# Mutational analysis of an antibody Fv designed against 1,4-dihydroxy-2-naphthoyl-CoA hydrolase

The target was 1,4-dihydroxy-2-naphthoyl-CoA hydrolase from Escherichia coli.

Target sequence (residues cited without a prefix): MIWKRKITLEALNAMGEGNMVGFLDIRFEHIGDDTLEATMPVDSRTKQPFGLLHGGASVVLAESIGSVAGYLCTEGEQKVVGLEINANHVRSAREGRVRGVCKPLHLGSRHQVWQIEIFDEKGRLCCSSRLTTAIL

Starting Fv (heavy chain H: and light chain L:, each numbered sequentially): VH: QVQLVQSGAEVKKPGASVKVSCKAFGYTFTNYYIHWVRQAPGQGLEWVGWINFNAGSTRYAQKFQGRVTMTRDTSISTAYMELSRLRSDDTAVYYCARSDPLQGFAFQSWGQGTMVTVSS VL: DIQMTQSPSSVSASVGDRVTIACQASQYVRFLVNWYQQRPGKAPQLLIYAADELASGVPSRFSGSGSGTDFTLTINSLQPEDFATYYCQQNDLKTFTFGGGTKLEIK

Predicted complex (target, then binder):
């Protein structure tokens, strides 16, 4: 188990109230031993002009999961900030909810690298993302 | 470090209302909740409710539902608790406290308390 | 609502003693219990969050334990400043229920 902080799904979701995370209806749904999962709707809040899930919305989901995962791997007064995120959009989504699954690639003393993969409801990969965070 | 400073003591008659303020000082970049907790003389702590300072959403303990209103003014970093239809058993010190969802919703910062006395 | 039953209601002890305070939730609350210290005439101060996590600046002689329904605060080697009232608190975001308190007095 890689998490250094005790946390509940309720607390993670409370963080989203009144900001972009909550506005996009991003919901944290699973905390595993080395994974963090959240979902986001594919609807008018997250679609691009042609009716598909916006690639930028996928990046918001990835950044949100990865930043929380990064924080949970710190202790005391440490904080994390995002340094870089990249994403490859490999399949469109047009309805339902997508699920982001976050796993560690590197857990250093000053930097972390997270992999976030986003799947449609049929379990097909829609987006592959890497987030680099700095520990402050 | 967040510092919470509350309004001064109040003396009220039964049936009146009281509004207590709680002003926050200090920088934070996390979403936070302001809780209200009261303590009658010689008694324990009793949670009244919370307000999410960013969103303005509220939750009240069932005992106070219908008598308490919590609000905030983000422009002056101030939260308020108003308790109506006061009774003598509402006499207490009322504390505000800030909670951090990321640390068990722990009440890390507390105001100094506001004594509210309800007497004929 | 979840009830928190705290015991004992008071305890007398000497400087250097080890004291254990218990708190029982009426329902399963996982690790969602915090502990506070309140000195006379002062606001409460956080000691322990998430059952066993020491708050910033709190001496290591304080420790918390438990999960589910049964929780314990332990003070090893009491100091003069530790004579105060202690409260447990559960939270489930819907309610934030305090225990009845334990007054720790000098013997």
């Amino acid at each position: 188990m890689i998490w250094k902080r005790k946390i509940t799904l309720e607390a993670l979701n409370a963080m989203g109230e009144g900001n972009m995370v909550g506005f996009l209806d991003i919901r944290f749904e699973h905390i595993g031993d080395d994974t963090l999962e959240a979902t986001m709707p594919v609807d008018s809040r997250t679609k691009q002009p042609f009716g598909l899930l916006h690639g930028g919305a996928s990046v918001v989901l990835a950044e949100s999961i990865g930043s929380v995962a990064g924080y949970l791997c710190t202790e005391g007064e440490q904080k994390v900030v995002g340094l870089e995120i990249n994403a490859n959009h490999v399949r469109s989504a047009r309805e339902g909810r997508v699920r982001g699954v976050c796993k560690p690639l590197h857990l250093g003393s000053r930097h972390q690298v997270w992999q976030i993969e986003i799947f449609d409801e049929k379990g097909r990969l829609c987006c592959s993302s890497r987030l680099t965070t700095a520990i402050l | 470090q967040v510092q919470l400073v509350q309004s001064g003591a109040e003396v009220k008659k039964p049936g009146a209302s009281v509004k207590v303020s709680c002003k926050a000082f200090g920088y934070t970049f996390t979403n936070y909740y302001i809780h209200w907790v009261r303590q009658a003389p010689g008694q324990g702590l009793e949670w009244v409710g919370w307000i999410n300072f960013n969103a303005g959403s509220t939750r009240y303990a069932q005992k106070f539902q219908g008598r308490v209103t919590m609000t905030r003014d983000t422009s002056i970093s101030t939260a308020y608790m108003e308790l109506s239809r006061l009774r003598s058993d509402d006499t207490a010190v009322y504390y505000c406290a800030r909670s951090d969802p990321l640390q068990g919703f722990a009440f890390q910062s507390w105001g100094q308390g506001t004594m509210v006395t309800v007497s004929s | 609502d979840i009830q928190m039953t705290q015991s004992p209601s008071s305890v007398s002890a000497s400087v250097g003693d080890r004291v254990t305070i218990a708190c029982q939730a009426s329902q399963y609350v996982r690790f969602l219990v915090n502990w506070y210290q309140q000195r006379p005439g002062k606001a409460p101060q956080l000691l322990i969050y998430a059952a066993d996590e020491l708050a910033s600046g709190v001496p290591s002689r304080f420790s918390g334990s438990g999960s589910g329904t049964d929780f314990t605060l332990t003070i090893n080697s009491l100091q003069p400043e530790d004579f105060a009232t202690y409260y447990c608190q559960q939270n489930d975001l819907k309610t934030f229920t305090f225990g009845g308190g334990t007054k720790l007095e000098i013997k």

All structures and effects were computational predictions, and none was confirmed by experiment.

## Round 1: H:Q103G

H:Q103G was expected to reduce affinity and was discarded. In CDR-H3, H:Gln103 had only grazed Arg5, Tyr71 and Gly76 of the target, and glycine made no lasting contact. Elsewhere, H:Tyr33 lost its packing against Ala14, while H:Pro101 settled against Met15. Since little direct contact was removed, added loop flexibility may have been the cost.

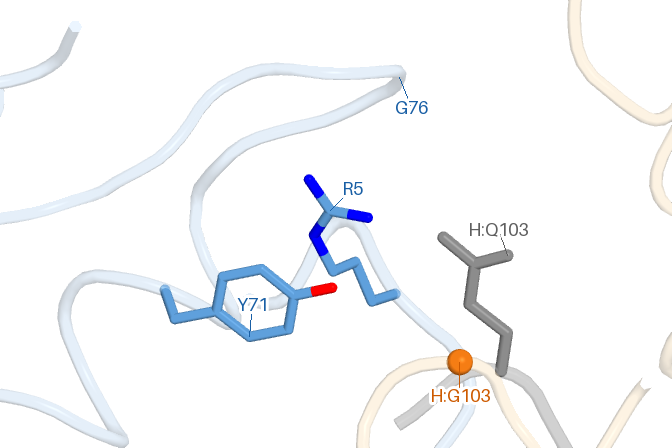
H:Q103G near Arg5, Tyr71 and Gly76, with the old side chain in gray, the new one in orange and target residues in blue. In every panel, a dashed line is a polar contact in that particular model; the text follows the consensus of the predictions, so the two can differ.

## Round 2: H:F29D + H:P101L

Predicted binding was greatly reduced by H:F29D + H:P101L, and neither mutation was kept. H:Phe29 in CDR-H1 had rested against Lys79, which aspartate hardly reached despite its complementary charge. H:Leu101 packed against Ala14 and Met15 more closely than proline had, but H:Asn31 lost its hydrogen bonds to the Met15 and Glu17 backbone. Either mutation could have been responsible.

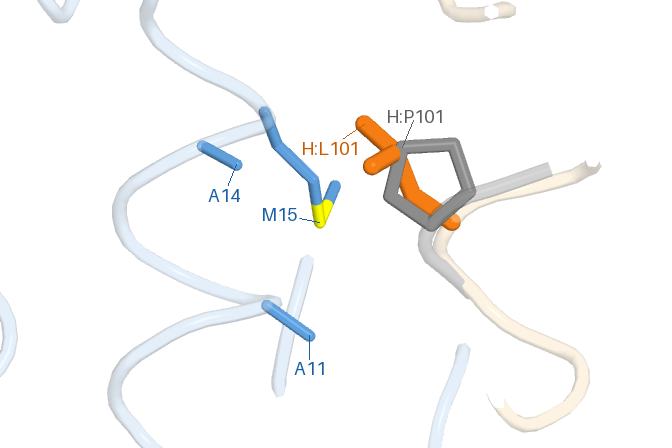
H:P101L beside Ala11, Ala14 and Met15.

## Round 3: L:D52Q + L:S56Y

The predicted effect of L:D52Q + L:S56Y was negative, so the pair was dropped. Neutral glutamine gave up the salt bridge from L:Asp52 in CDR-L2 to Lys6, and the backbone hydrogen bond from L:Ala50 to that lysine also disappeared. L:Tyr56 lost the serine's faint contact with Glu77. A looser hold on Lys6 was a plausible cause, although the mutations were not separated.

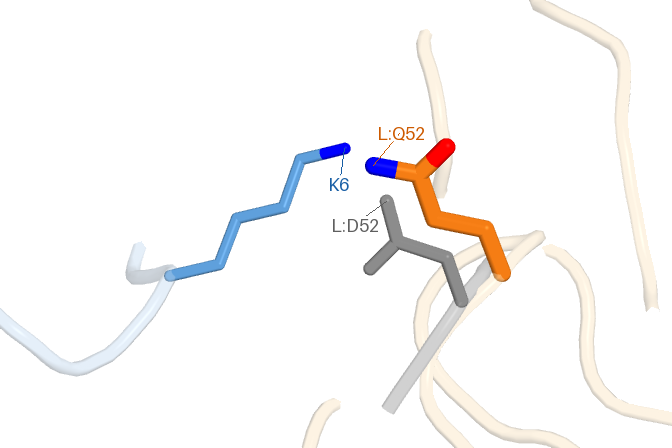
L:D52Q next to Lys6.

## Round 4: L:R30K

L:R30K left predicted binding essentially unchanged and was not adopted. L:Arg30 in CDR-L1 had formed a salt bridge with Glu10, whereas the shorter lysine only brushed Thr8 and Glu10. Either the bridge contributed little, or new contacts, including a hydrogen bond from L:Ser56 to Glu77, offset its loss.

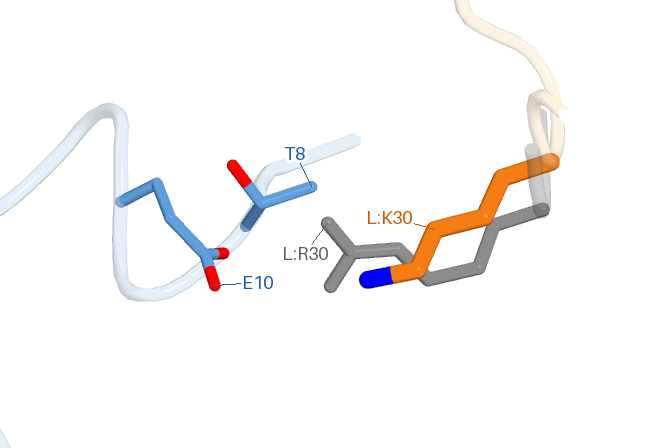
L:R30K with Thr8 and Glu10.

## Round 5: L:A50W + L:D52W

With L:A50W + L:D52W, predicted binding was reduced, and the working design stayed as it was. Both tryptophans lay against Lys6, but the backbone hydrogen bond from L:50 and the salt bridge from L:52 were gone, as was the packing of L:Phe31 on that lysine. L:Glu53 formed a substitute salt bridge to Lys6, which apparently did not make up for these losses.

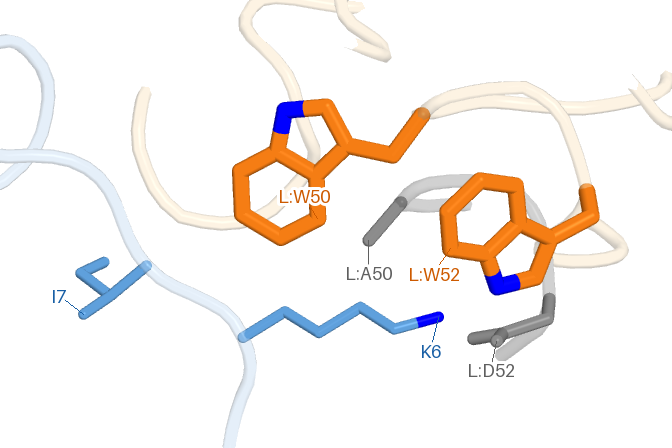
L:A50W + L:D52W beside Lys6 and Ile7.

## Round 6: L:F31V + L:A51Y

L:F31V + L:A51Y was expected to reduce affinity sharply and was rejected. L:Phe31 had covered Lys6 and Ile7, while L:Ala51 had made no persistent contact. The mutant complex could not be modelled reliably, so its contacts were unknown. Loss of the aromatic surface, crowding by the new tyrosine, or both may have disrupted the site.

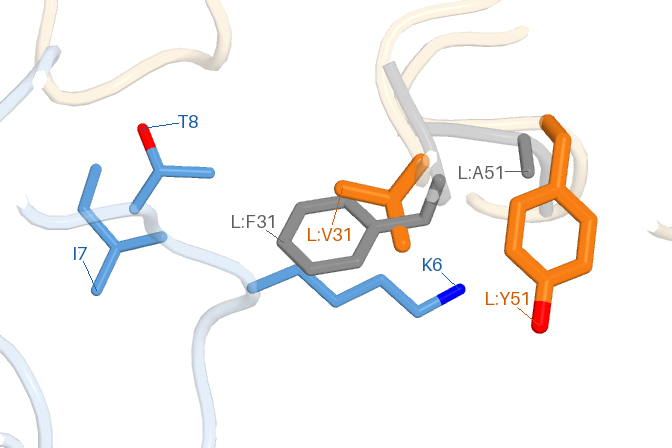
L:F31V + L:A51Y with Lys6, Ile7 and Thr8.

## Round 7: H:F29Y + H:D100E

H:F29Y + H:D100E had a roughly neutral predicted effect and was not retained. Tyrosine touched Lys79 more lightly than phenylalanine had, and neither acidic residue at H:100 engaged the target. H:Asn54 gained hydrogen bonds to the Glu17 and Gly18 backbone as H:Asn31 lost its bond to Glu17, possibly an even exchange.

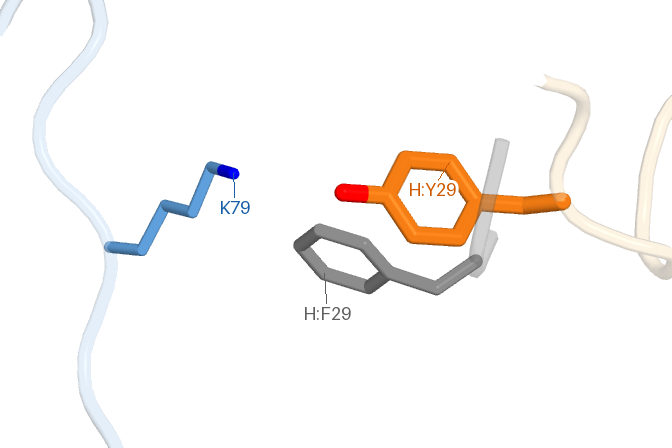
H:F29Y next to Lys79.

## Round 8: L:E53Y

After L:E53Y, predicted binding was about the same, and the working design kept its glutamate. L:Glu53 had scarcely reached Lys6, whereas tyrosine packed against Arg5 and Lys6 and hydrogen-bonded to the Lys4 backbone. H:Tyr33 meanwhile lost contact with Ala14. The contacts did not clearly explain why the added interactions brought no benefit.

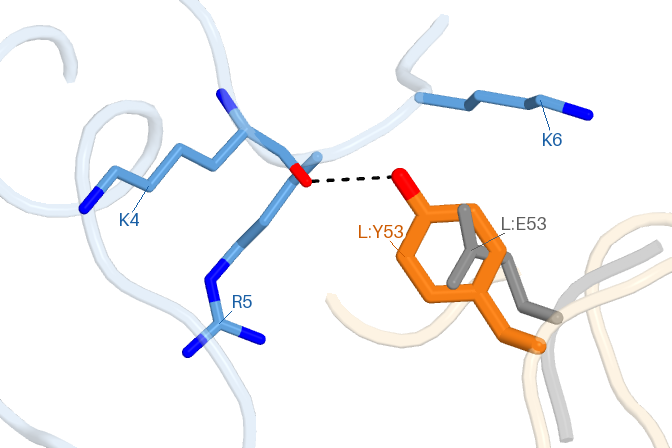
L:E53Y alongside Lys4, Arg5 and Lys6.

## Round 9: L:D52Y

The predicted effect of L:D52Y was strongly negative, and it was discarded. The mutation removed the carboxylate that had paired with Lys6, and no dependable binding geometry emerged. Together with rounds 3 and 5, this single substitution suggested that a short acidic side chain mattered here, although the bulk of tyrosine may have added to the penalty.

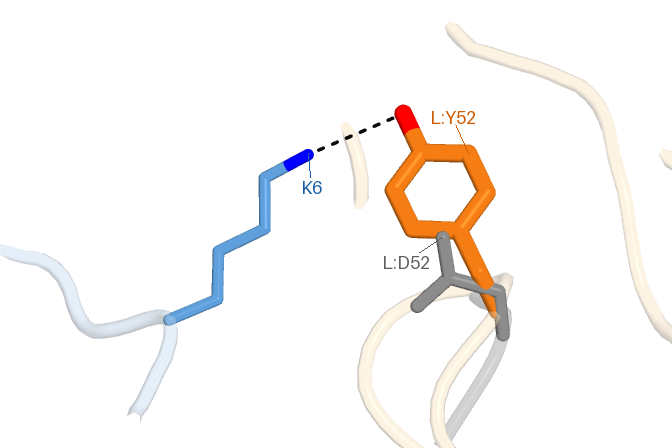
L:D52Y with Lys6.

## Round 10: H:A55I

H:A55I reduced predicted binding and was set aside. Isoleucine at this CDR-H2 position lay against Glu17, as alanine had. H:Asn54 gained hydrogen bonds to the Glu17 and Gly18 backbone, but H:Asn31 lost its bond to Met15 and H:Tyr33 its packing on Ala14. The larger, branched side chain may have shifted the heavy chain against the target loop.

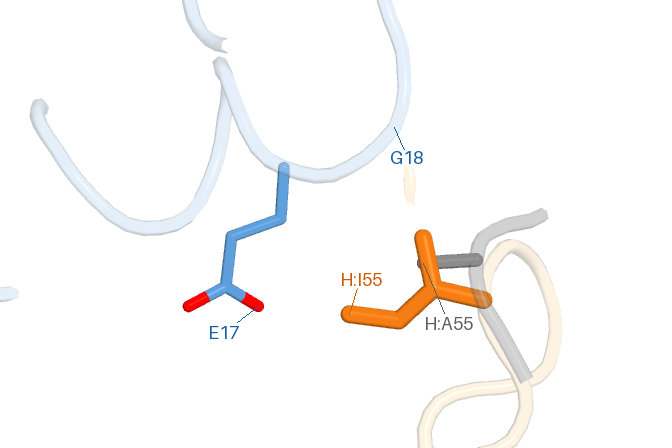
H:A55I beside Glu17 and Gly18.

## Round 11: H:A55G

H:A55G was expected to enhance affinity and entered the working design. Glycine gave up the alanine's packing on Glu17 and only skimmed Glu17 and Gly18, but the backbone of H:Ser57 gained a hydrogen bond to Glu17. Removing the side chain may have let the loop approach or bend more favorably, consistent with the opposite result for isoleucine.

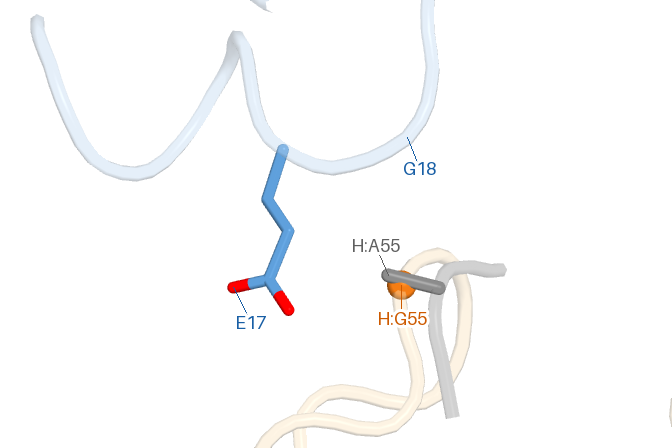
H:A55G beside Glu17 and Gly18.

## Round 12: H:F29Y

Tested alone, H:F29Y left predicted binding effectively unchanged and was not kept. Tyrosine preserved the ring's packing against Lys79 and added a hydrogen bond to it. However, H:Asn31 and H:Asn52 lost hydrogen bonds to Glu17, which may have cancelled any gain.

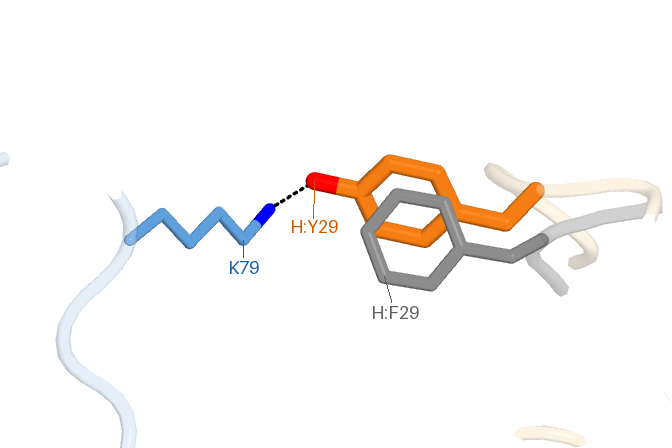
H:F29Y with Lys79.

## Round 13: H:F29Y + L:R30E

H:F29Y + L:R30E made little difference to predicted affinity and was not carried forward. H:Tyr29 still leaned on Lys79 and now hydrogen-bonded to the Val80 backbone. Charge reversal at L:30 removed the salt bridge to Glu10, leaving only a glancing contact with Thr8. As in round 4, that bridge appeared dispensable.

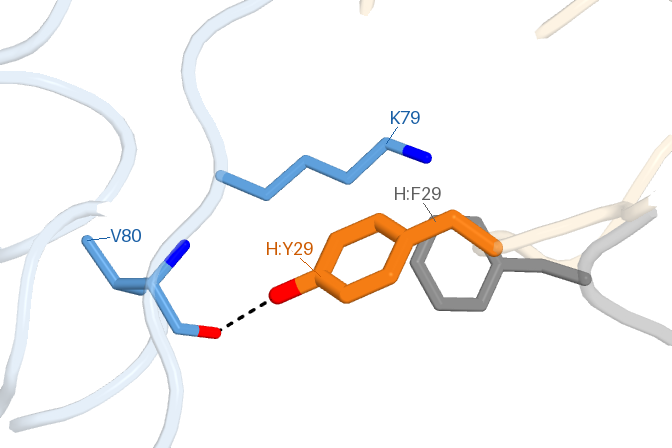
H:F29Y near Lys79 and Val80, with the previous binder superimposed on the new pose.

## Round 14: H:L102F + L:R30E

Predicted binding was reduced by H:L102F + L:R30E, and both were dropped. H:Leu102 had sat against Met15 and Tyr71, and phenylalanine extended this to Ile7, Leu12 and Leu72. However, H:Pro101 and H:Phe105 came away from Ala14, and L:Glu30 made no stable contact in place of the Glu10 salt bridge. Because L:R30E had been tolerated in round 13, crowding by the ring seemed the likelier cause, though it was not tested alone.

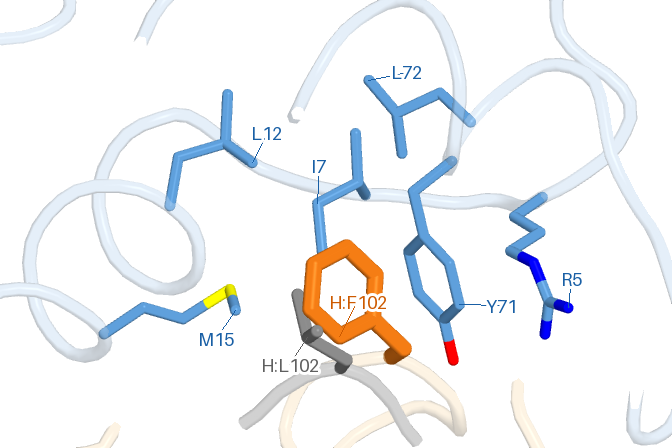
H:L102F among Arg5, Ile7, Leu12, Met15, Tyr71 and Leu72.

## Round 15: H:F107L + L:D92N

The predicted effect of H:F107L + L:D92N was probably negative, and the pair was not adopted. Neither position, in CDR-H3 and CDR-L3 respectively, was in sustained contact with the target before or after mutation, so the contacts offered no explanation.

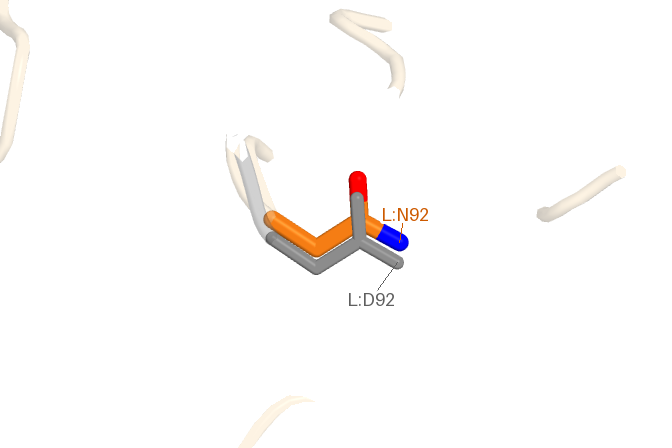
L:D92N, with no target residue close enough to be drawn.

## Round 16: H:Q103V + L:A50Y

Predicted binding was improved by H:Q103V + L:A50Y, and both joined the working design. L:Tyr50 kept the backbone hydrogen bond to Lys6 and added packing against Lys6 and Ile7. Unlike in round 5, the aromatic residue arrived with L:Asp52 intact. H:Val103 lost the glutamine's marginal contact with Tyr71. The new packing was a plausible source of the gain, but an indirect contribution from valine could not be excluded.

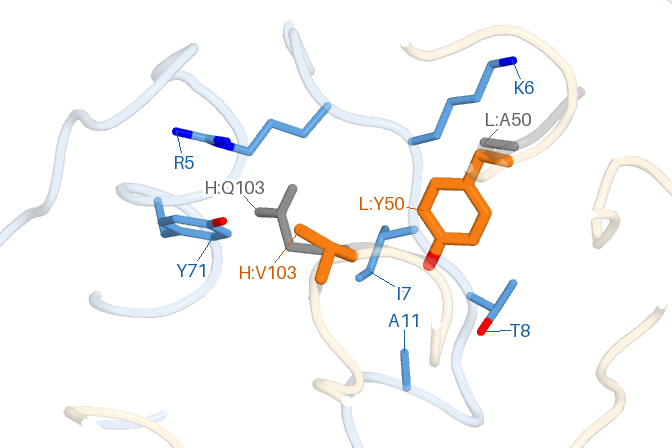
L:A50Y + H:Q103V with Arg5, Lys6, Ile7, Thr8, Ala11 and Tyr71.

## Round 17: H:V103K + L:D92Q

H:V103K + L:D92Q was expected to enhance affinity slightly, and the pair was carried forward. Where valine had made no lasting contact, the long, positively charged H:Lys103 formed a salt bridge with Glu77. Position L:92 engaged the target neither before nor after. The new charge pair may have explained the small gain, although neither mutation was isolated.

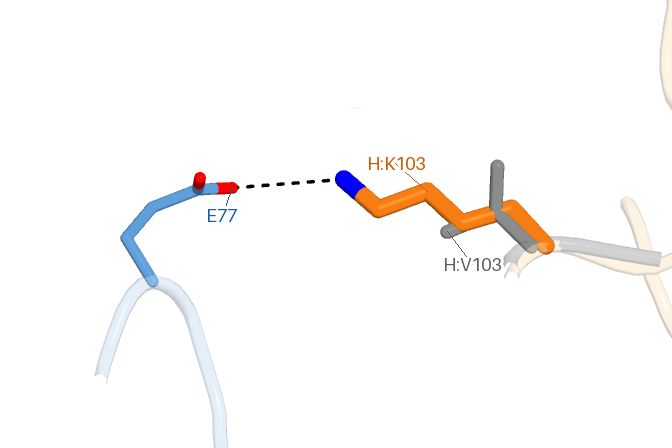
H:V103K next to Glu77.

## Round 18: H:F29Y + L:N91S

H:F29Y + L:N91S probably reduced predicted binding and was not retained. The ring at H:29 left Lys79 and only grazed Met15, while neither residue at L:91 held on to the target. New hydrogen bonds linked H:Asn31 to the Ala14 backbone and the L:Leu93 backbone to Glu10. Since H:F29Y alone had been neutral, L:N91S or the altered background may have been involved.

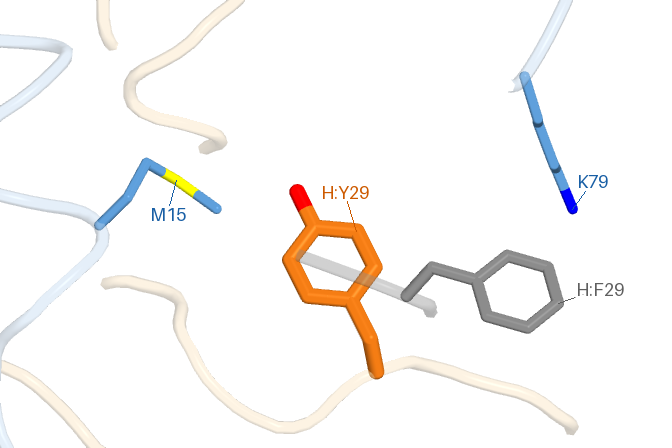
H:F29Y with Met15 and Lys79.

## Final design and interface preferences

The best design was the working design from round 17, which differed from the start by H:A55G + H:Q103K + L:A50Y + L:D92Q. Its predicted binding was greatly improved over that of the starting Fv, and its interface was modelled with confidence.

Final Fv: VH: QVQLVQSGAEVKKPGASVKVSCKAFGYTFTNYYIHWVRQAPGQGLEWVGWINFNGGSTRYAQKFQGRVTMTRDTSISTAYMELSRLRSDDTAVYYCARSDPLKGFAFQSWGQGTMVTVSS VL: DIQMTQSPSSVSASVGDRVTIACQASQYVRFLVNWYQQRPGKAPQLLIYYADELASGVPSRFSGSGSGTDFTLTINSLQPEDFATYYCQQNQLKTFTFGGGTKLEIK

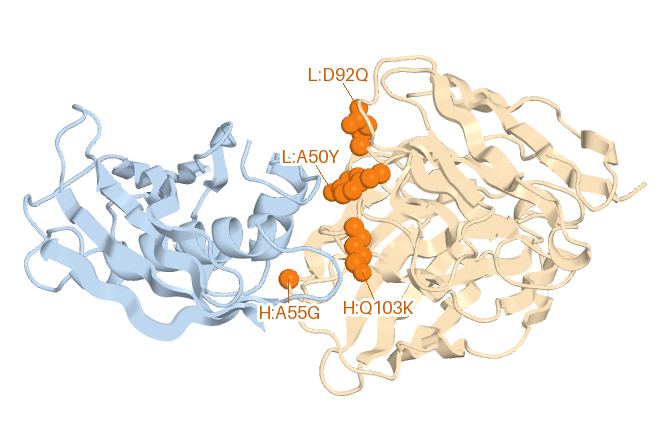
The final complex, with the target in pale blue, the binder in pale orange and side chains that differ from the start as orange spheres.

The predictions favored a light chain that surrounded Lys6 with both charge and aromatic surface. L:Asp52 supplied the salt bridge, L:Tyr50 a backbone hydrogen bond and packing, and L:Phe31 a ring against Lys6 and Thr8. The salt bridge from L:Arg30 to Glu10 seemed much less important.

In the heavy chain, they favored polar side chains at H:Asn31, H:Asn52 and H:Ser57 to hydrogen-bond with Glu17, and glycine nearby at H:55. The helical surface of Ala11, Ala14, Met15 and Tyr71 was matched by nonpolar packing from H:Tyr33, H:Pro101, H:Leu102 and H:Phe105. Phenylalanine at H:29 sufficed against Lys79, and a lysine at H:103 facing Glu77 may have added a little.

The predictions disfavored every design that replaced L:Asp52, as well as isoleucine at H:55 and glycine at H:103. Paired mutations also argued, less conclusively, against removing the rings at H:29 or L:31 and against enlarging H:101 or H:102. Added contacts often brought no predicted benefit when existing ones were lost in exchange.